# Interface edits in a minibinder against a Methylorubrum plasmid stabilization system protein

The target was the plasmid stabilization system protein from Methylorubrum.

Target sequence: MIVVFTAEAEADLERIGDFIAQDNPRRAVSFVTELVERCLRLAEFPEGFPLVPLYADSGVRRRSYSSYLIFYRVRGERIEILHVMSGVRDWKSLLFPD

Starting binder sequence: MKKKKKKTKKEKKKEEAKAILREGIIIMIRKLNELAESEDANPESQLSVPAEATEEIEEKILNQ

A model of the two together, with the target as the first chain:
Amino acid sequence: MIVVFTAEAEADLERIGDFIAQDNPRRAVSFVTELVERCLRLAEFPEGFPLVPLYADSGVRRRSYSSYLIFYRVRGERIEILHVMSGVRDWKSLLFPD
Amino acid sequence: MKKKKKKTKKEKKKEEAKAILREGIIIMIRKLNELAESEDANPESQLSVPAEATEEIEEKILNQ
């Protein structure tokens, strides 16, 4: 299993880093690194985290880390990281616009 | 009244730290994706971020 980051997920990580770096640049580096490593370790248990409730047919899964959610999908030999965002955001509208 | 806005030293330092971090994240993610897409990729090799990648970002930020 190999983890691949989408352009959207990369932009999400940049936004998270920008937000934290306003007051704590060193923590921004360490926290984004922690998030990325949690994405990479999905390869150990690709289906170890639940499908998003009410959207199971999408195949999108959700892992929490701190107050953030990692949204990913297993496609063949790959794990696609779709988004990383705060759990307080309206992620349903972003991921499932209908 | 037109004012020429001059960024303070604090604002410049914040913007520089953000730019260093953003560039570091882009480079990190690009390298991880390139490894994943390579025909030479070892599936067992992608479980952690190399320590030197994060250390370089931290040093650049601290030295500014």
């Amino acid at each position: 299993m190999i983890v691949v980051f989408t352009a959207e997920a990369e932009a999400d990580l940049e936004r998270i880093g920008d937000f934290i770096a306003q007051d704590n640049p060193r923590r921004a580096v360490s926290f984004v690194t922690e998030l990325v490593e949690r994405c990479l370790r999905l390869a150990e248990f690709p289906e170890g985290f639940p499908l998003v409730p009410l959207y199971a047919d999408s195949g999108v899964r959700r892992r929490s880390y701190s107050s953030y959610l990692i949204f990913y999908r297993v496609r063949g030999e790959r794990i696609e990281i779709l988004h990383v965002m705060s759990g307080v955001r309206d992620w349903k509208s972003l991921l499932f616009p209908d | 009244m037109k004012k020429k806005k001059k960024k303070t030293k604090k604002e410049k330092k914040k913007e520089e730290a953000k730019a260093i971090l953003r560039e570091g994240i882009i480079i990190m993610i690009r390298k991880l994706n390139e490894l994943a897409e390579s025909e030479d990729a070892n599936p067992e090799s992608q479980l952690s971020v190399p320590a030197e990648a994060t250390e370089e970002i931290e040093e650049k930020i601290l030295n500014q």

Nothing was measured experimentally; all structures and effects on binding were computed predictions.

## The first helix and its second-helix neighbours

The starting binder served as the template, the best design so far against which each candidate was compared. The first edit, Met28→Asn, replaced a first-helix residue that rested against target Val36. In the prediction it seemed not to matter for binding, and it was not kept. Asn28 only grazed target Val36, while binder Leu32, Ala41 and Leu47 gained contacts and Val49 lost some. These shifts may have offset one another.

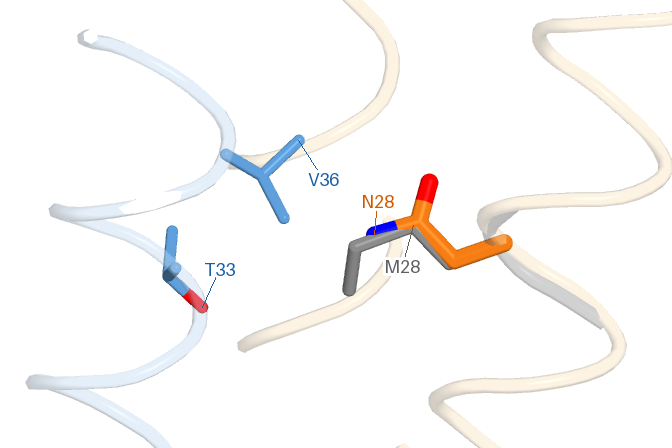
Met28→Asn beside target Thr33 and Val36, with the old side chain in gray, the new one in orange and target residues in blue. Dashes in these pictures mark polar contacts in a single prediction; the discussion ignores those that don't recur across predictions.

Asn33→Ser + Val49→Thr altered both helices. Asn33 had touched target Phe5 and hydrogen-bonded to its backbone; Val49 had met target Thr33, Val36 and Glu37. With these edits, the binder was expected to bind far less tightly. No reliable complex emerged. Serine may have been too short to reach the target backbone, but its effect was not separated from that of threonine.

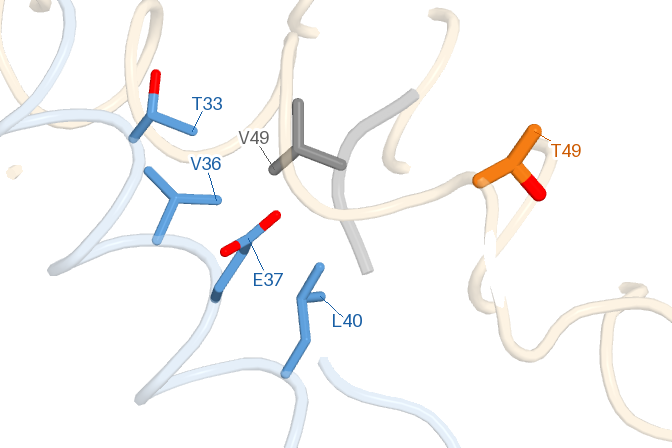
Val49→Thr, superimposed on the template's pose, with target Thr33, Val36, Glu37 and Leu40.

Leu21→Lys + Ile57→Arg changed residues that converged on target Val29 from the first and second helices, with Leu21 also touching target Gly17. This candidate probably bound far worse, according to the model, which could not place it with confidence. Positive charges plausibly suited this nonpolar patch poorly.

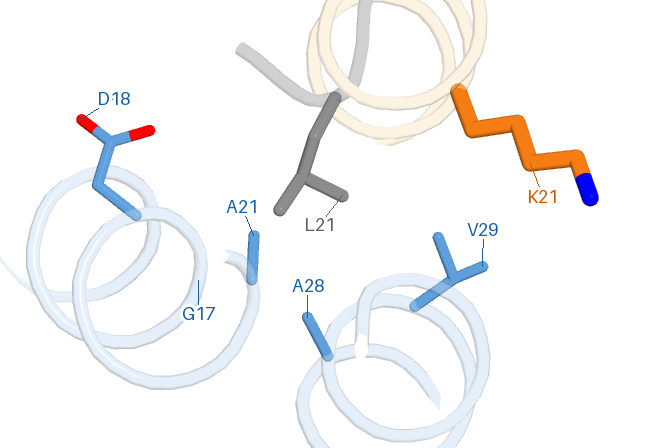
Leu21→Lys among target Gly17, Ala21, Ala28 and Val29.

Ala36→Asp replaced a small first-helix side chain lying against Ile2 in a target strand. Predicted affinity fell far below the template's, and the binding mode became uncertain. Aspartate added both bulk and a charge that is costly to bury, either of which could have interfered.

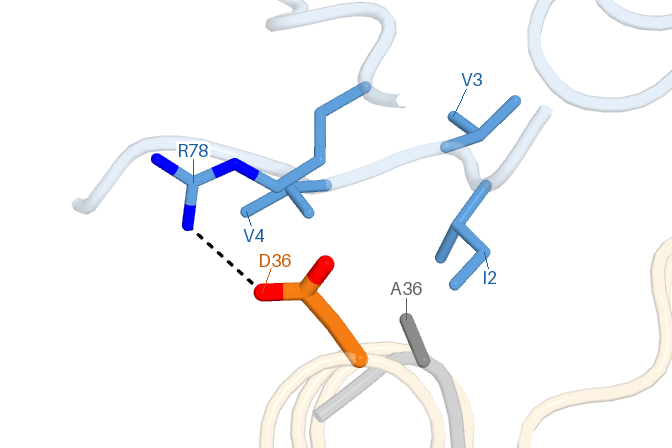
Ala36→Asp near target Ile2, Val3, Val4 and Arg78.

Lys18→Met + Leu21→Ala edited the first helix where Lys18 had touched target Asp18 and Leu21 had covered target Gly17 and Val29. The pair appeared to make little difference to computed binding and was not adopted. Met18 met target Ala21 and Gln22, binder Ala21 met target Pro25, and Asn33 gained a hydrogen bond to target Glu10. Such gains may have balanced packing lost by binder Arg22, Ile25 and Met28.

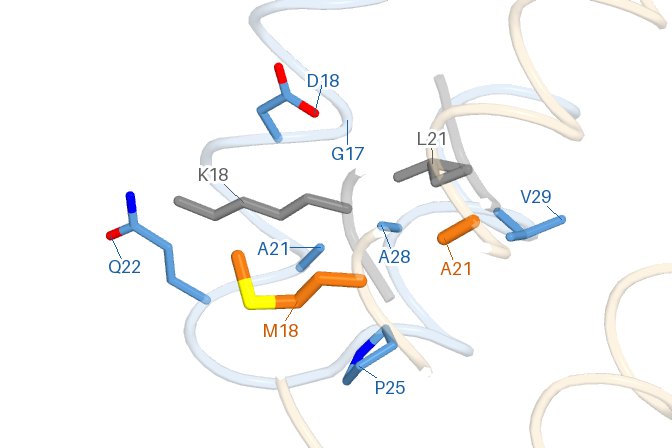
Lys18→Met + Leu21→Ala with target Gly17, Asp18, Ala21, Gln22, Pro25 and Val29.

## The nonpolar centre and its flanks

Leu32→Met + Ile57→Asp replaced the first-helix partner of target Leu40 and a second-helix partner of target Val29. Binding was expected to be much weaker, and no dependable arrangement of the chains was found. A carboxylate facing valine was a likely liability, although the methionine could also have contributed.

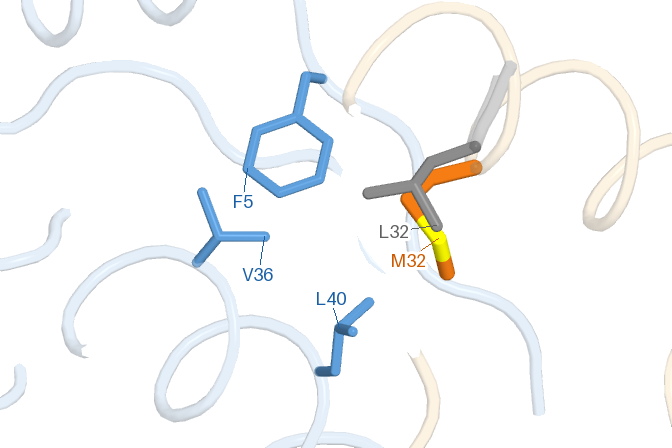
Leu32→Met facing target Phe5, Val36 and Leu40.

Leu32→Val alone shortened the side chain that had reached target Leu40. The prediction was that this candidate probably bound worse. Val32 touched target Phe5 instead; binder Leu21 gained target Ala28, and Lys18 lost target Asp18. Valine apparently lacked the reach of leucine, and its β-branched shape is also less favorable in a helix.

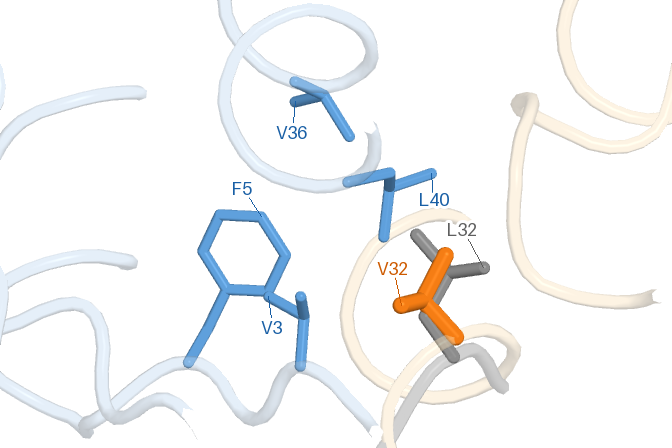
Leu32→Val with target Val3, Phe5, Val36 and Leu40.

Ala17→Val + Arg22→Leu lay earlier in the first helix. Ala17 had touched target Pro25, while Arg22 had leaned on target Glu14 and formed a salt bridge with target Asp18. Computed affinity was greatly diminished, and the complex was too uncertain to interpret. Leucine could not pair with these acidic residues, which may explain the loss, though crowding by valine was not excluded.

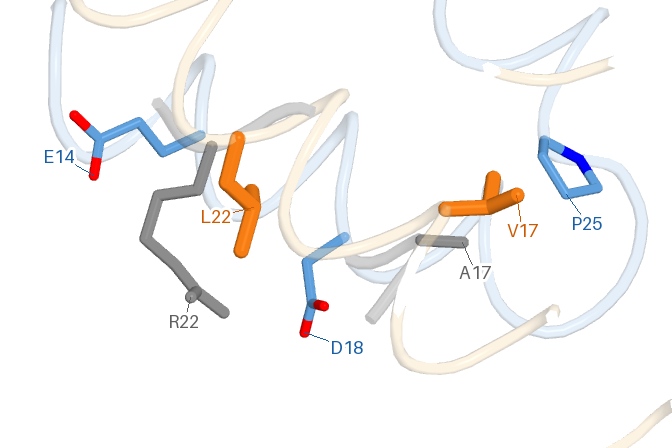
Ala17→Val + Arg22→Leu opposite target Glu14, Asp18 and Pro25.

Ala36→Ile + Ile57→Phe enlarged the side chains contacting target Ile2 and Val29, respectively. The pair seemed to hurt predicted binding severely, leaving no trustworthy placement. Both replacements were nonpolar, so excess bulk at one or both sites was a reasonable inference.

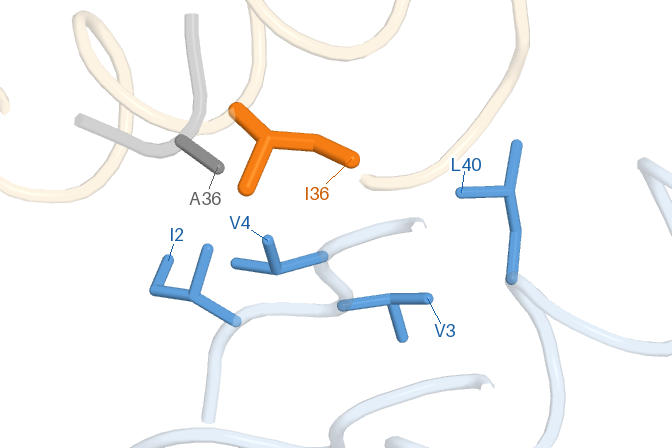
Ala36→Ile beside target Ile2, Val3, Val4 and Leu40.

Met28→Arg put a charged residue where methionine had met target Val36. With this edit, the binder was expected to bind less tightly. Arg28 hydrogen-bonded to target Thr33, and some packing appeared elsewhere, but binder Lys18 and Val49 lost contacts. Since asparagine had been tolerated, arginine's charge or length was a likelier cause than polarity alone.

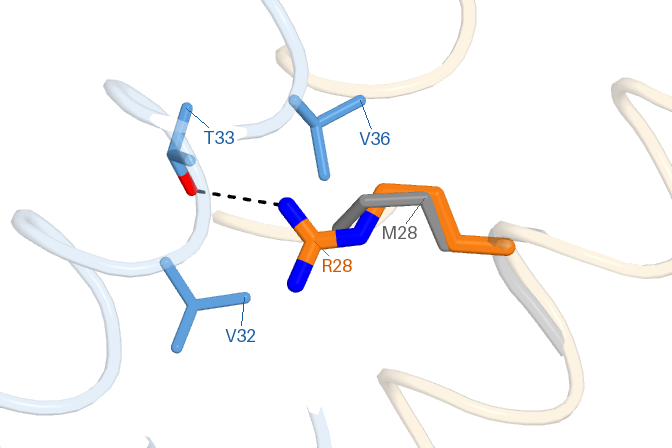
Met28→Arg near target Val32, Thr33 and Val36.

Lys18→Ser + Ile61→Phe changed a first-helix contact with target Asp18 and a late second-helix contact with target Pro25. As modelled, the candidate probably bound worse. Its position on the target was unresolved, so contacts offered no explanation.

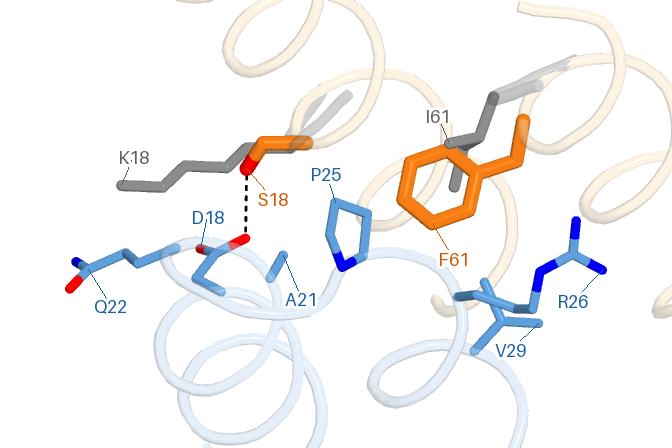
Lys18→Ser + Ile61→Phe with target Asp18, Gln22, Pro25, Arg26 and Val29.

Ala17→Leu + Glu58→Lys replaced the first-helix neighbour of target Pro25 and a second-helix neighbour of target Val29. Predicted affinity declined relative to the template. Both new residues kept those partners and Leu32 gained target Phe5, but Met28 left target Val36 and the Val49 backbone lost its hydrogen bond to target Glu37. Lys58 may have been repelled by nearby target Arg26, or Leu17 may have nudged the binder aside.

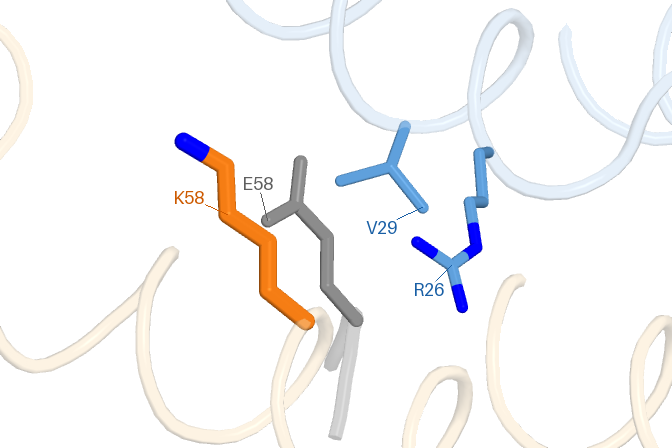
Glu58→Lys next to target Arg26 and Val29.

Leu32→Arg introduced a charge at the contact with target Leu40. The edit appeared very harmful to modelled binding, and no well-defined complex resulted. The surrounding target residues Phe5, Val36 and Leu40 presumably offered nothing to compensate for burying a guanidinium group.

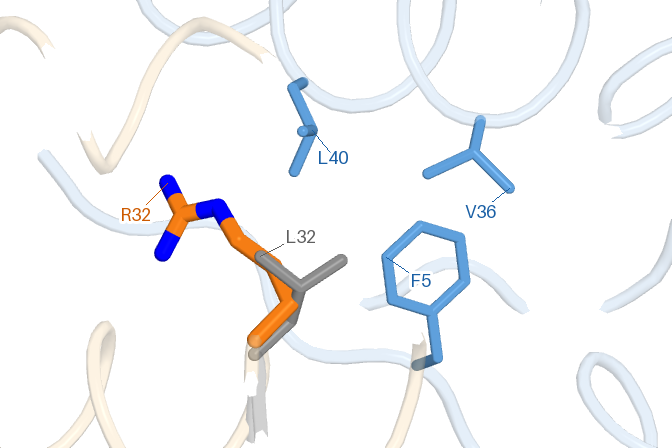
Leu32→Arg among target Phe5, Val36 and Leu40.

## The target's strand edge and the patch around its Val29

Asn33→Leu + Pro43→Phe replaced the hydrogen-bond partner of the target Phe5 backbone and a second-helix proline that only brushed target Met1. The binder was expected to hold far less tightly, and its placement was unreliable. A leucine side chain cannot hydrogen-bond, so the result agreed with a role for the Asn33 amide, but the proline replacement remained an alternative cause.

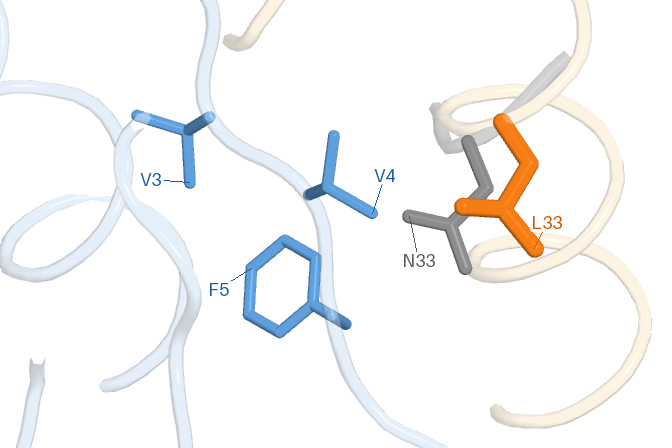
Asn33→Leu, overlaid on the template's pose, with target Val3, Val4 and Phe5.

Glu58→Leu exchanged the acidic residue beside target Val29 for an aliphatic one. By the prediction, this candidate probably bound far better, and it became the template. Leu58 lay against both Arg26 and Val29 of the target. Binder Leu21, Met28 and Leu32 gained contacts with target Ala28, Thr33 and Phe5, respectively, while Val49 lost packing and its backbone hydrogen bond. Leucine likely covered the valine and the hydrocarbon stem of the arginine better than a charged side chain could.

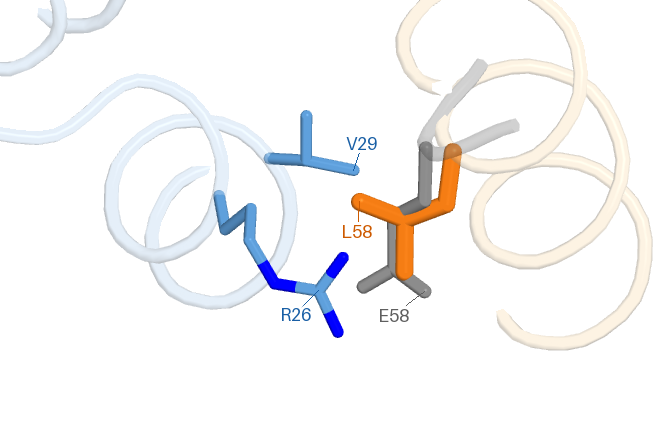
Glu58→Leu alongside target Arg26 and Val29.

Ala36→Tyr, made on the Leu58 template, placed an aromatic ring where alanine had touched target Ile2. Computed affinity dropped sharply, and the edit was discarded. No credible binding mode remained. Together with the aspartate and isoleucine candidates, this suggested that there was little room beside the target strand.

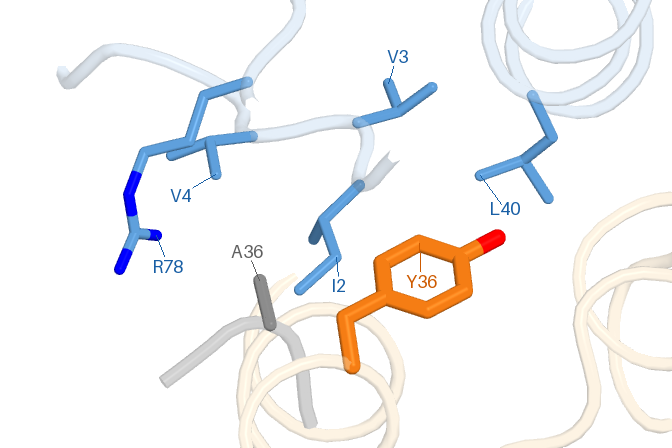
Ala36→Tyr near target Ile2, Val3, Val4, Leu40 and Arg78.

Leu21→Ala + Thr54→Glu was also made on the Leu58 template. There, Leu21 had touched target Gly17, Ala28 and Val29, while second-helix Thr54 had touched target Val29 and hydrogen-bonded to target Thr33. The pair seemed to help predicted binding and was retained. Glu54 stretched across target Val29, Ser30 and Thr33, whereas binder Ala21 scarcely reached target Pro25 and Val29. Binder Lys14 gained packing against target Asp23 and Pro25 and a hydrogen bond to the Asp23 backbone, although Ile25 and Met28 of the binder lost contacts. The smaller alanine may have let the first helix resettle, but neither edit could be credited alone.

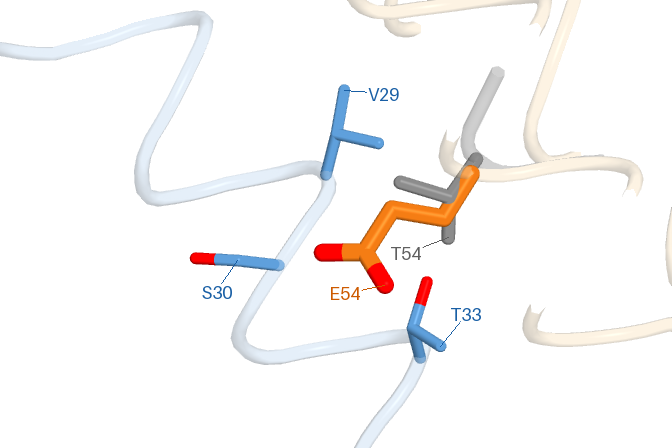
Thr54→Glu facing target Val29, Ser30 and Thr33.

## The whole interface

The best design carried Leu21→Ala + Thr54→Glu + Glu58→Leu. It was predicted to bind far better than the starting binder, with a confidently modelled interface.

Final binder sequence: MKKKKKKTKKEKKKEEAKAIAREGIIIMIRKLNELAESEDANPESQLSVPAEAEEEILEKILNQ

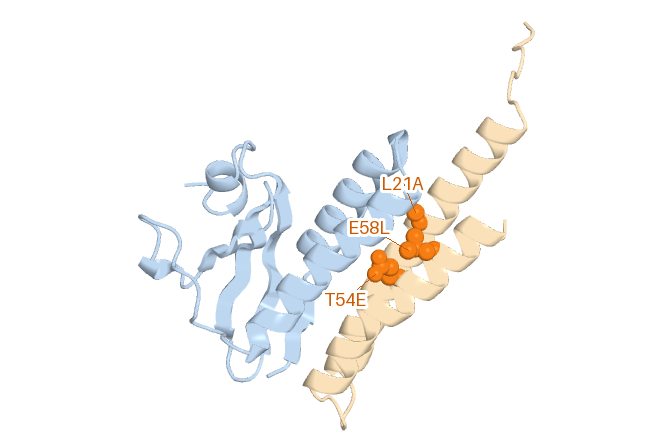
The final complex, with the target in pale blue, the binder in pale orange and side chains differing from the start as orange spheres.

The predictions favored a nonpolar centre on the binder's first helix: Ile25 against target Val32, Met28 against target Val36, Ile29 against target Phe5 and Leu13, and Leu32 between target Phe5 and Leu40. Leucine was preferred to valine or arginine at position 32, while position 28 accepted asparagine but did worse with arginine. On the second helix, Ile57 and Leu58 covered target Val29, and leucine at 58 gave the only predicted gain traceable to a single edit. Binder Ala21 and Glu54 were favored as a pair.

Polar contacts bordered this centre. The favored designs kept Asn33 bonded to the target Phe5 backbone and Arg22 paired with target Asp18, although both were edited only in combination. Binder Glu37 paired with target Arg78, and binder Lys14 and Gln46 hydrogen-bonded to the target backbone; like Ile25 and Ile29, these were never varied.

The predictions argued against enlarging binder Ala36, shortening or charging Leu32 and, on the weaker evidence of paired edits, placing charge or an aromatic ring at position 57. Overall, they favored well-fitted aliphatic side chains over the target's helical face, with a small residue and backbone hydrogen bonds at its strand edge.